# Editing an antibody against a phosphopantetheine-binding protein

The starting design is an antibody Fv modelled against a phosphopantetheine-binding protein from Dolichospermum circinale, possibly just one domain of it. All structures and outcomes here are predictions, and real binding may differ.

Target: MNNRQEILEILGEAMEINSAELTEETVLESLGDAWDSVAILSVISIIDSHAQTSIPVNLIVESKTIKNLIDLVYKNDN

Starting design: VH: EVKLVESGGGLVKPGGSLKLSCAASGFTFSDYSMSWVRQSPEKRLEWVAEVKRERERKYYPDTVTGRFTISRDNAKNILYLEMSSLRSEDTAMYYCTRLYRGDTPFEIMDYWGQGTLVTVSA VL: DILLTQSPASLSASVGETVTITCRASENVLKYLAWYQQKQGKSPQLLVYNANNLAEGVPSRFSGSGSDTQFSLKINTLQPEDFGTYYCQHNFLLPPTFGGGTKLEIK

Predicted starting complex, target first:
């Protein structure tokens, strides 16, 4: 299980964004074309490979922030 | 009034090349992703290229990858499609489309041009 | 690639009738399905987006419904100008793909 910073960096790579410019508070729509249907396909794969449970795709699509995406990876860690 | 006007179609032999243009007016061109969609003689519609508004990321289906290149000139408000190694199955009406992004990243083809005909025949 | 299967392939109906055209996706596309109308000799025009939202200027006799893998376009009280071909298209993941079309002929 990767830590939250590692997941953030992997997400930045999938969106082709310098991860030094991302925080968990970053709003996905503020990323413009970097948050597009291609990015979402990559993010689905990342979350599927790092989460302990199967995450419904609609939750990924409905995410608003980087934090929302990272939280899905750890959804059952409570 | 949003207007998209394609040009550059014509008759070419297999293996040939063409460059299509789409002149855009009535909107801020650089604010929109753009795409090309073709319609075969059998009336089947196929998306063949897309260019994003930012960083000009470009995407293609496997059927045309390596043969087609989409590009845009935001100063002139023109979208292009360069086609090479043309085959008879590339015969189609080629439409320029504008992609609208609302509150989700899933873009909608909200305006279409009238098309330009490409015929690939020996 | 996500395959869209439209049904029926062709349809004849009289002015004033109500018709329904269906579109089935081979994979879940959530709500990200659009409908286009193409009149003979013209380019396609957007009718419905995101399953059930009418595009600007589209008459209220058109309505879209469905989600996930099963979608419908309903045309109430057909008018002479409604004949043509209707296409569904998903805009969920690349590549966007189109259904094979439904040709609507006015009886």
């Amino acid at each position: 299980m990767n830590n939250r910073q590692e997941i953030l960096e992997i997400l930045g790579e999938a969106m082709e964004i310098n991860s030094a410019e991302l925080t968990e508070e970053t709003v996905l729509e503020s990323l413009g074309d970097a948050w597009d249907s291609v990015a979402i396909l990559s993010v689905i794969s990342i979350i599927d490979s790092h989460a302990q449970t199967s995450i419904p795709v609609n939750l990924i699509v409905e995410s608003k922030t980087i934090k929302n995406l990272i939280d899905l990876v750890y959804k059952n860690d409570n | 009034e949003v207007k998209l006007v394609e040009s550059g179609g014509g008759l070419v032999k297999p293996g040939g090349s063409l460059k299509l243009s789409c002149a855009a007016s009535g909107f801020t061109f650089s604010d929109y992703s753009m795409s090309w969609v073709r319609q075969s003689p059998e009336k089947r519609l196929e998306w063949v290229a897309e260019v994003k508004r930012e960083r000009e990321r470009k995407y293609y289906p496997d059927t045309v990858t390596g043969r087609f290149t989409i590009s845009r000139d935001n100063a002139k408000n023109i979208l292009y499609l360069e086609m090479s190694s043309l085959r008879s199955e590339d015969t189609a009406m080629y439409y320029c489309t504008r992609l609208y992004r609302g509150d989700t990243p899933f873009e909608i083809m909200d305006y279409w041009g009238q098309g330009t005909l490409v015929t690939v025949s020996a | 690639d996500i395959l869209l299967t439209q049904s029926p392939a062709s349809l004849s109906a009289s002015v004033g009738e109500t018709v329904t055209i269906t579109c089935r996706a081979s994979e879940n596309v959530l709500k990200y399905l659009a409908w286009y109308q193409q009149k003979q000799g013209k380019s396609p025009q957007l009718l419905v987006y995101n399953a059930n939202n009418l595009a600007e200027g589209v008459p209220s006799r058109f309505s879209g419904s469905g989600s996930d893998t099963q979608f419908s376009l309903k045309i109430n009280t057909l008018q002479p100008e409604d004949f043509g071909t209707y296409y569904c298209q998903h805009n969920f993941l690349l590549p966007p793909t189109f259904g094979g079309g439904t040709k609507l002929e006015i009886k």

Numbering is sequential along each chain. Antibody residues carry HC (heavy chain) or LC (light chain), and unlabelled residues are the target's.

HC CDR-H2 and CDR-H3 gather around an acidic target loop containing Asp33 and Asp36. CDR-H3 also joins the LC in covering a helical surface that includes Val38, Ile40, Leu41 and Val61. Each design edits the current lead, initially this one, and is compared with it.

## 1. HC Y59F and HC R101L

HC Tyr59 rests on Val38, while HC Arg101 forms a salt bridge with Glu29 and hydrogen-bonds to the backbone of Gly32 and Trp35. With both replaced, predicted affinity is much lower. No reliable pose emerges. Leucine cannot make arginine's polar bonds, though the lost tyrosine hydroxyl may also matter.

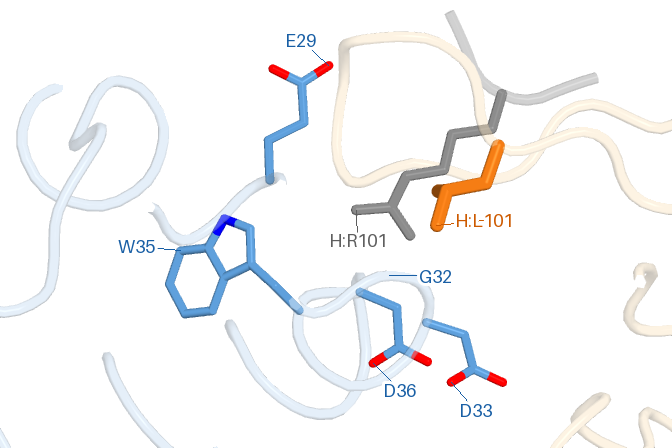
HC R101L near Glu29, Gly32 and Trp35, with the old side chain gray, the new one orange and target residues blue. In every panel, a dashed line is a polar contact in that particular model; a bond that most other predictions lack is treated as absent in the text.

## 2. HC T104F and HC P105A

HC Thr104 grazes Glu29, and HC Pro105 nestles against Trp35, Asp36 and Ile40. The edited design underperforms in silico. The phenylalanine makes only glancing contacts, the alanine misses Ile40, and HC Arg101 loses its salt bridge. Either edit could be unsettling CDR-H3.

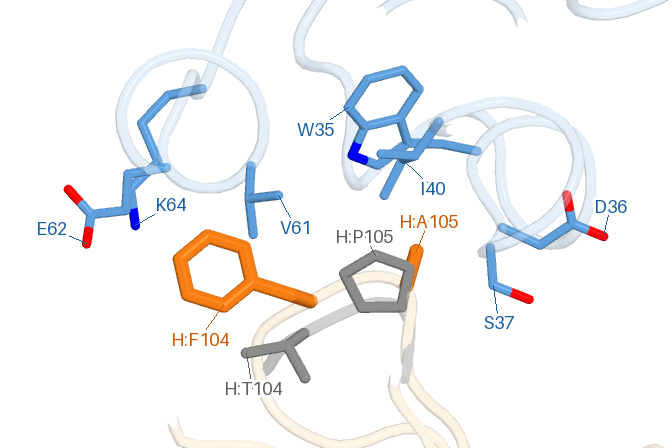
HC P105A and HC T104F with Trp35, Asp36, Ile40 and Val61.

## 3. HC R101I

Isoleucine alone replaces HC Arg101, the partner of Glu29, Gly32 and Trp35. The result is a poorer predicted binder. Isoleucine finds no lasting contact, suggesting that this site needs a long, charged hydrogen-bond donor.

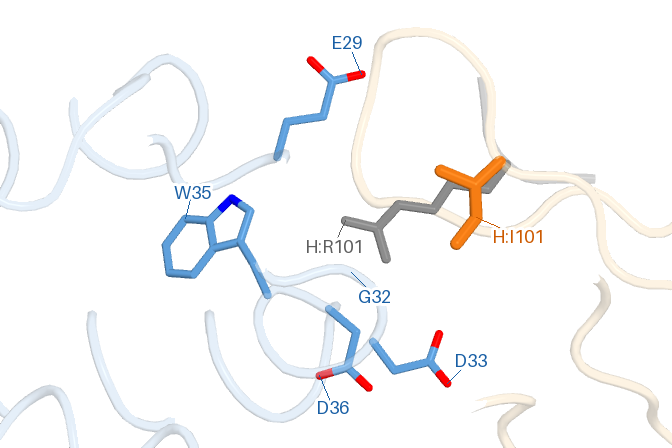
HC R101I beside Glu29, Gly32 and Trp35.

## 4. HC R53N and HC F106Y

HC Arg53 holds Asp33 through a salt bridge and a backbone hydrogen bond, and HC Phe106 lies against Ser37, Ile40 and Val61. This design is predicted to bind worse. Tyrosine keeps the same neighbours, but asparagine scarcely reaches Asp33 and HC Arg101 parts from Glu29. Lost charge pairing is a plausible cause, although neither edit is isolated.

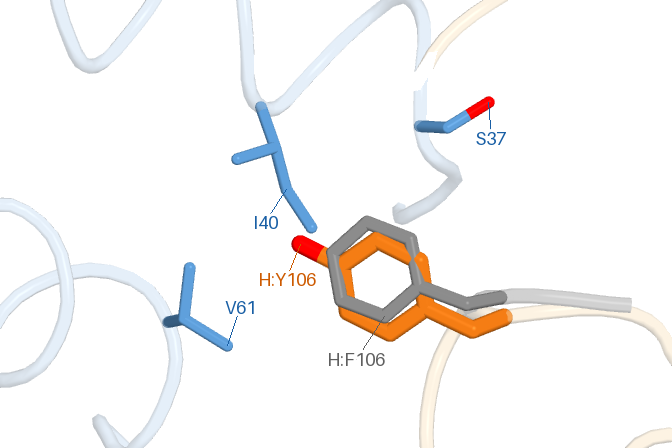
HC F106Y with Ser37, Ile40 and Val61.

## 5. HC K52D and HC P105N

HC Lys52 lies against Asp33 and pairs with Asp36, which HC Pro105 also touches. Together the edits underperform badly in silico, leaving no dependable pose. A carboxylate facing two aspartates is probably repelled, and losing the proline ring may add to the damage.

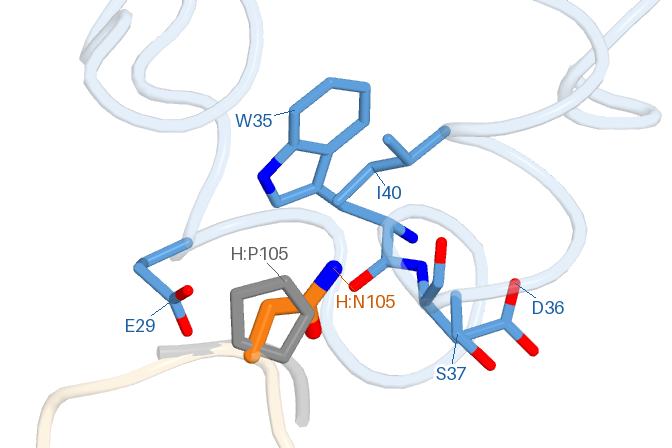
HC P105N laid onto the earlier pose, near Trp35, Asp36 and Ile40.

## 6. HC R101M and LC Y32F

HC Arg101 bonds to Glu29 and the loop backbone, while LC Tyr32 leans on Val61. Predicted affinity is lower after these edits. Phenylalanine retains Val61, but methionine only skims Gly32, Asp33 and Trp35. Length without arginine's polar tip appears insufficient, though the LC edit could contribute.

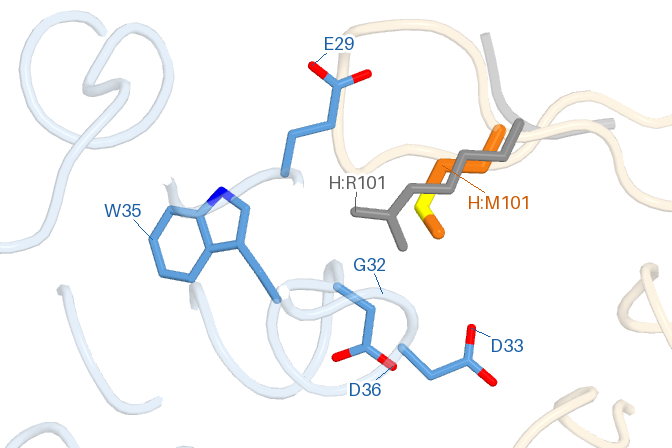
HC R101M near Gly32, Asp33 and Trp35.

## 7. HC K52E

This edit alone reverses the charge of HC Lys52, beside Asp33 and Asp36. The design is a far poorer predicted binder, with no trustworthy pose. Repulsion from the two aspartates is the likely reason.

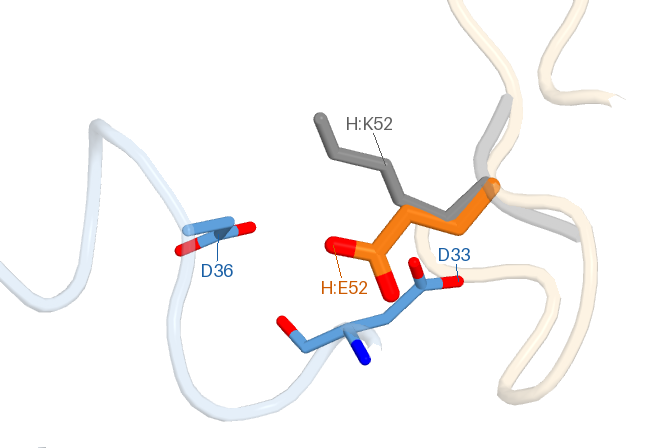
HC K52E laid onto the earlier pose, beside Asp33 and Asp36.

## 8. HC E54K

HC Glu54 hydrogen-bonds with Asp33 despite their like charges. With lysine there, predicted affinity is essentially unchanged, and the current lead stays. Lysine still touches Asp33 and HC Arg55 pairs with Glu16, but the hydrogen bonds vanish and HC Lys52 loses both aspartates. Gains and losses seem to cancel.

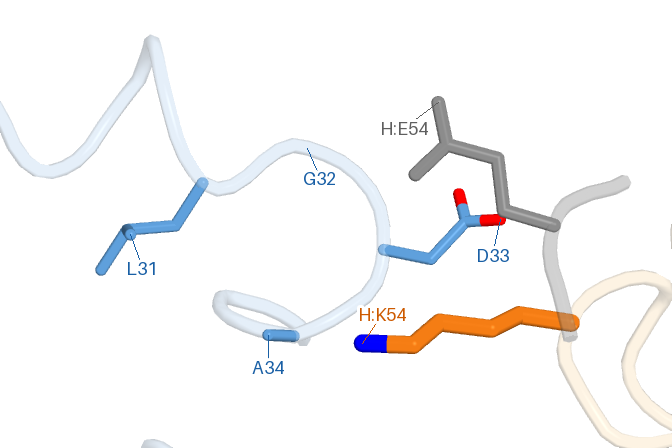
HC E54K near Gly32, Asp33 and Ala34.

## 9. HC R55L and HC R101H

Both arginines donate hydrogen bonds to target backbone, HC Arg55 at Glu16 and HC Arg101 at Gly32 and Trp35. Replacing them gives a design predicted to bind worse. Neither newcomer holds a stable contact, probably because leucine has no side-chain donor and histidine lacks the reach.

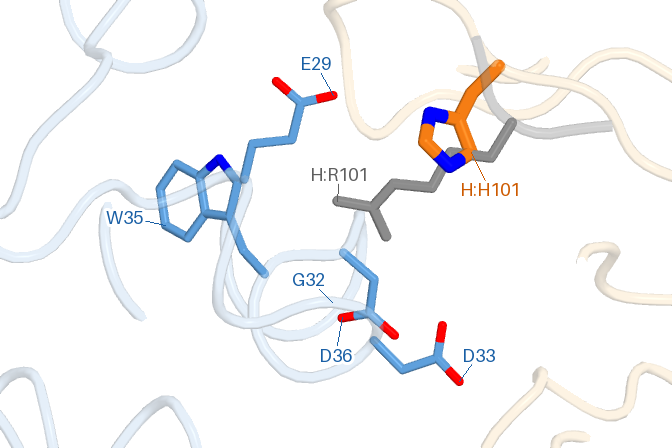
HC R101H with Glu29, Gly32 and Trp35.

## 10. LC L93V and LC L94Q

In CDR-L3, LC Leu93 touches Leu41 and LC Leu94 touches Val38. The edited pair outperforms in silico and becomes the current lead. Both contacts persist, LC Leu30 gains Val57, and HC Glu54 loses its hydrogen bonds to Asp33. The LC may sit more snugly on the helices, but the contacts do not clearly explain the gain.

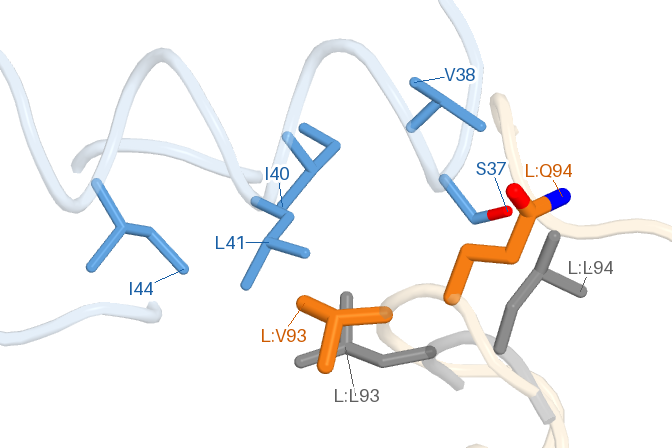
LC L93V and LC L94Q against Val38 and Leu41.

## 11. HC D103H

HC Asp103 sits at the edge of contact with Glu29, another acid. Histidine makes a better predicted binder and is carried forward. It packs against Glu29 and hydrogen-bonds to it, while HC Arg101 now pairs with Asp33. Trading a like charge for a bonding partner probably explains the benefit.

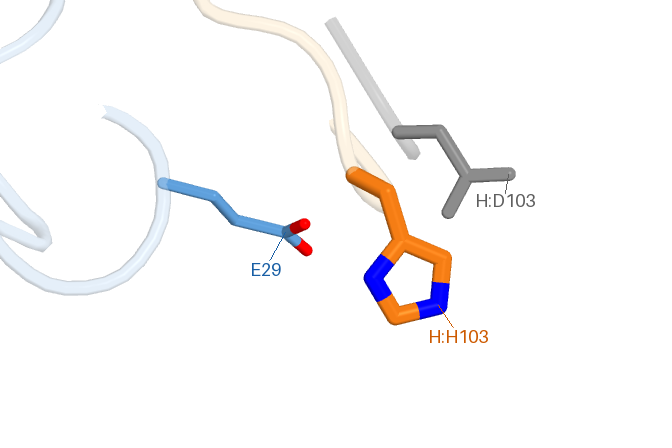
HC D103H beside Glu29.

## 12. HC H103G

Glycine removes the HC His103 ring that bonds to Glu29. Predicted affinity is far lower. The position loses touch with the target, HC Pro105 loses a backbone bond to Ser37, and LC contacts with Ile40 and Val57 lapse. These wider losses suggest that glycine also loosens CDR-H3.

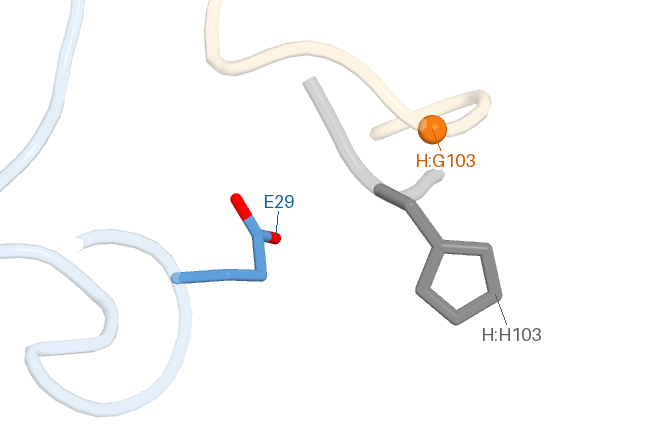
HC H103G beside Glu29.

## 13. HC K52R and LC V93A

HC Lys52 pairs with Asp36, and LC Val93 rests on Leu41. The new design is predicted to bind much worse and finds no convincing pose. The charge is preserved, so arginine's bulk, alanine's reduced packing, or both may be responsible.

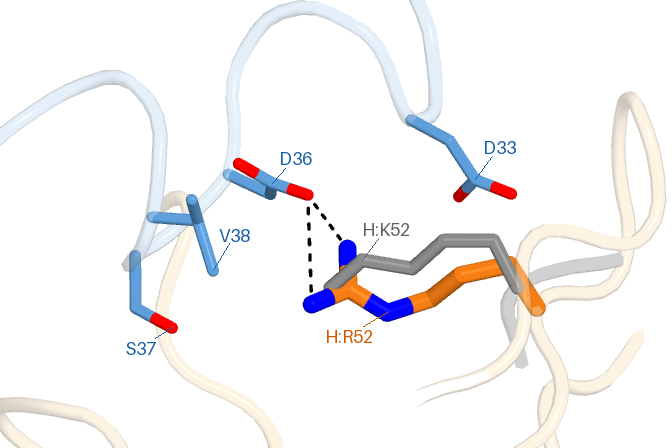
HC K52R near Asp33 and Asp36.

## 14. HC R101Y and HC P105L

HC Arg101 bonds to Gly32, Asp33 and Trp35. HC Pro105 fits against Trp35, Asp36 and Ile40, with a backbone bond to Ser37. Changing both underperforms severely in silico, and the pose is uncertain. Losing a charge and a rigid ring together plausibly dislodges CDR-H3.

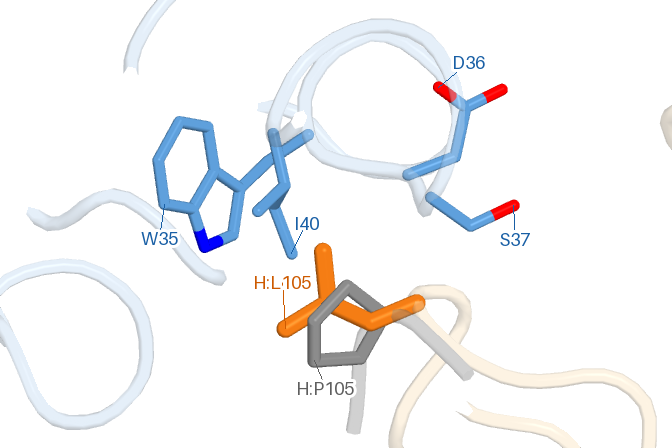
HC P105L among Trp35, Asp36, Ser37 and Ile40.

## 15. HC P105G

Here only HC Pro105 changes, at its seat on Trp35, Asp36 and Ile40. Glycine yields a much poorer predicted binder with no reliable pose. Proline probably supplies both packing surface and backbone rigidity, and glycine offers neither.

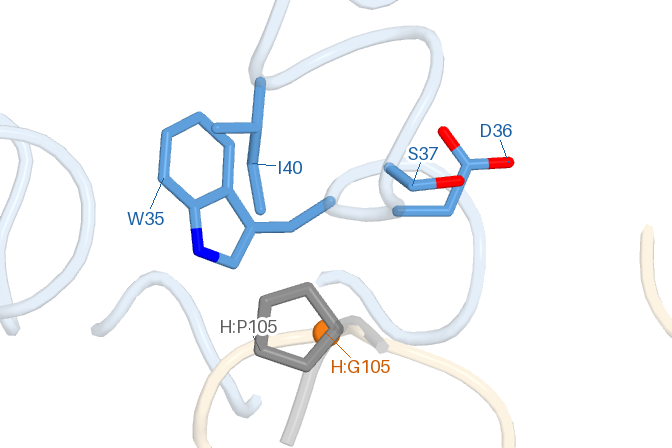
HC P105G with Trp35, Asp36, Ser37 and Ile40.

## 16. LC Y32R

LC Tyr32 lays its ring against Val61. With arginine in its place, predicted affinity is lower. The arginine makes no persistent contact, likely because a flexible, charged chain suits this nonpolar spot poorly.

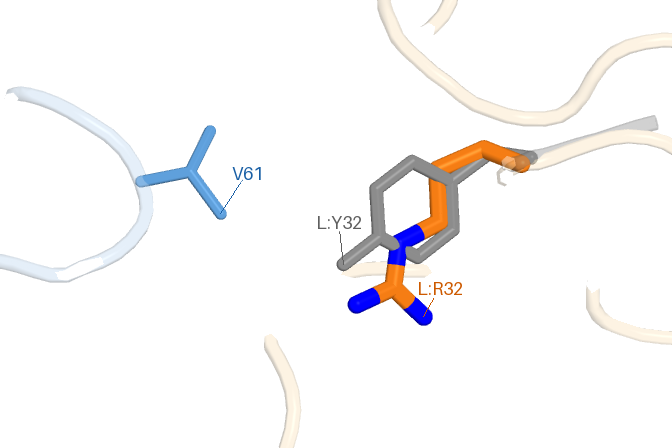
LC Y32R near Val61.

## 17. LC N28V and LC Q94T

LC Asn28 brushes Val57, while LC Gln94 touches Val38 and shares a backbone hydrogen bond with Ser37. This design is predicted to bind better and becomes the current lead. Valine remains peripheral, whereas threonine keeps both contacts and adds Leu41. That extra packing may explain the gain, but the edits are not tested separately.

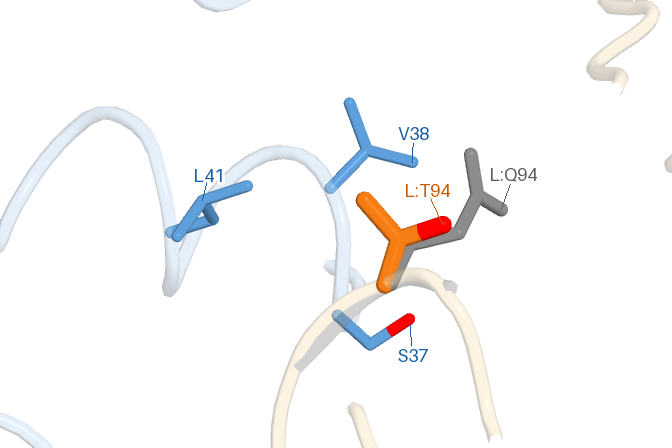
LC Q94T with Ser37, Val38 and Leu41.

## 18. HC R57H and HC P105H

HC Arg57 bonds to the Met15 backbone and lies along Asp33 and Ala34. HC Pro105 contacts Trp35, Asp36, Ser37 and Ile40. The double edit underperforms by a wide margin in silico. HC His57 merely grazes Glu16, HC His105 touches Glu29 and Trp35 but leaves Ser37 and Ile40, and HC His103 loses its hydrogen bond. Both loops appear to lose their fit.

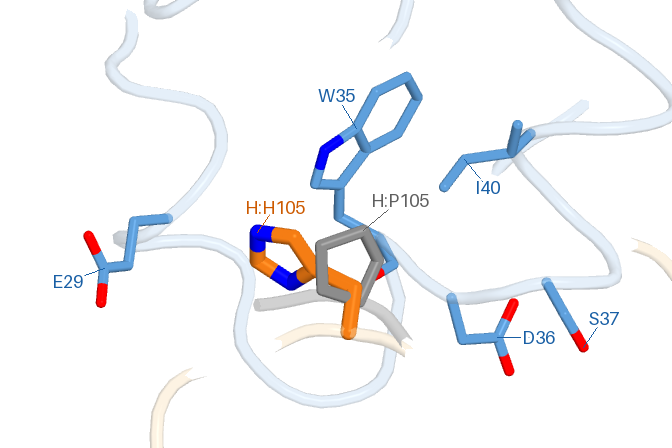
HC P105H near Glu29, Trp35, Ser37 and Ile40.

## What the predictions favor

Design 17 is the best overall, carrying HC D103H, LC N28V, LC L93V and LC L94T. Its predicted affinity is far higher than the starting design's, and its interface is confidently modelled.

Final design: VH: EVKLVESGGGLVKPGGSLKLSCAASGFTFSDYSMSWVRQSPEKRLEWVAEVKRERERKYYPDTVTGRFTISRDNAKNILYLEMSSLRSEDTAMYYCTRLYRGHTPFEIMDYWGQGTLVTVSA VL: DILLTQSPASLSASVGETVTITCRASEVVLKYLAWYQQKQGKSPQLLVYNANNLAEGVPSRFSGSGSDTQFSLKINTLQPEDFGTYYCQHNFVTPPTFGGGTKLEIK

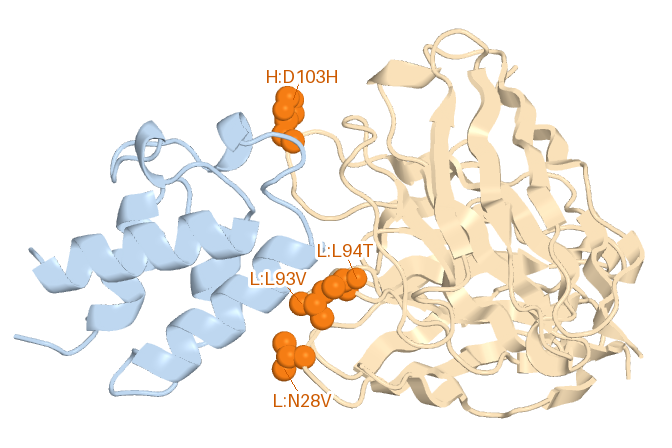
The final complex, with the target pale blue, the antibody pale orange and the changed side chains as orange spheres.

At the acidic loop, the predictions favor well-placed positive charges and hydrogen-bond donors: HC Lys52 for Asp36, HC Arg53 and HC Arg101 for Asp33, and HC His103 for Glu29. Extra positive charge at HC position 54 brings no net benefit.

On the helices, they favor compact or aromatic side chains. HC Pro105 sits on Trp35 and Ile40, while HC Phe106, LC Tyr32 and LC Phe92 surround Val61. LC Val93 and LC Thr94 together cover Val38, Ile40 and Leu41.

The predictions argue against acids at HC position 52, glycine at HC positions 103 and 105, and arginine at LC position 32. Every design replacing HC Arg101 or HC Pro105 fares worse, although most of those carry a second edit.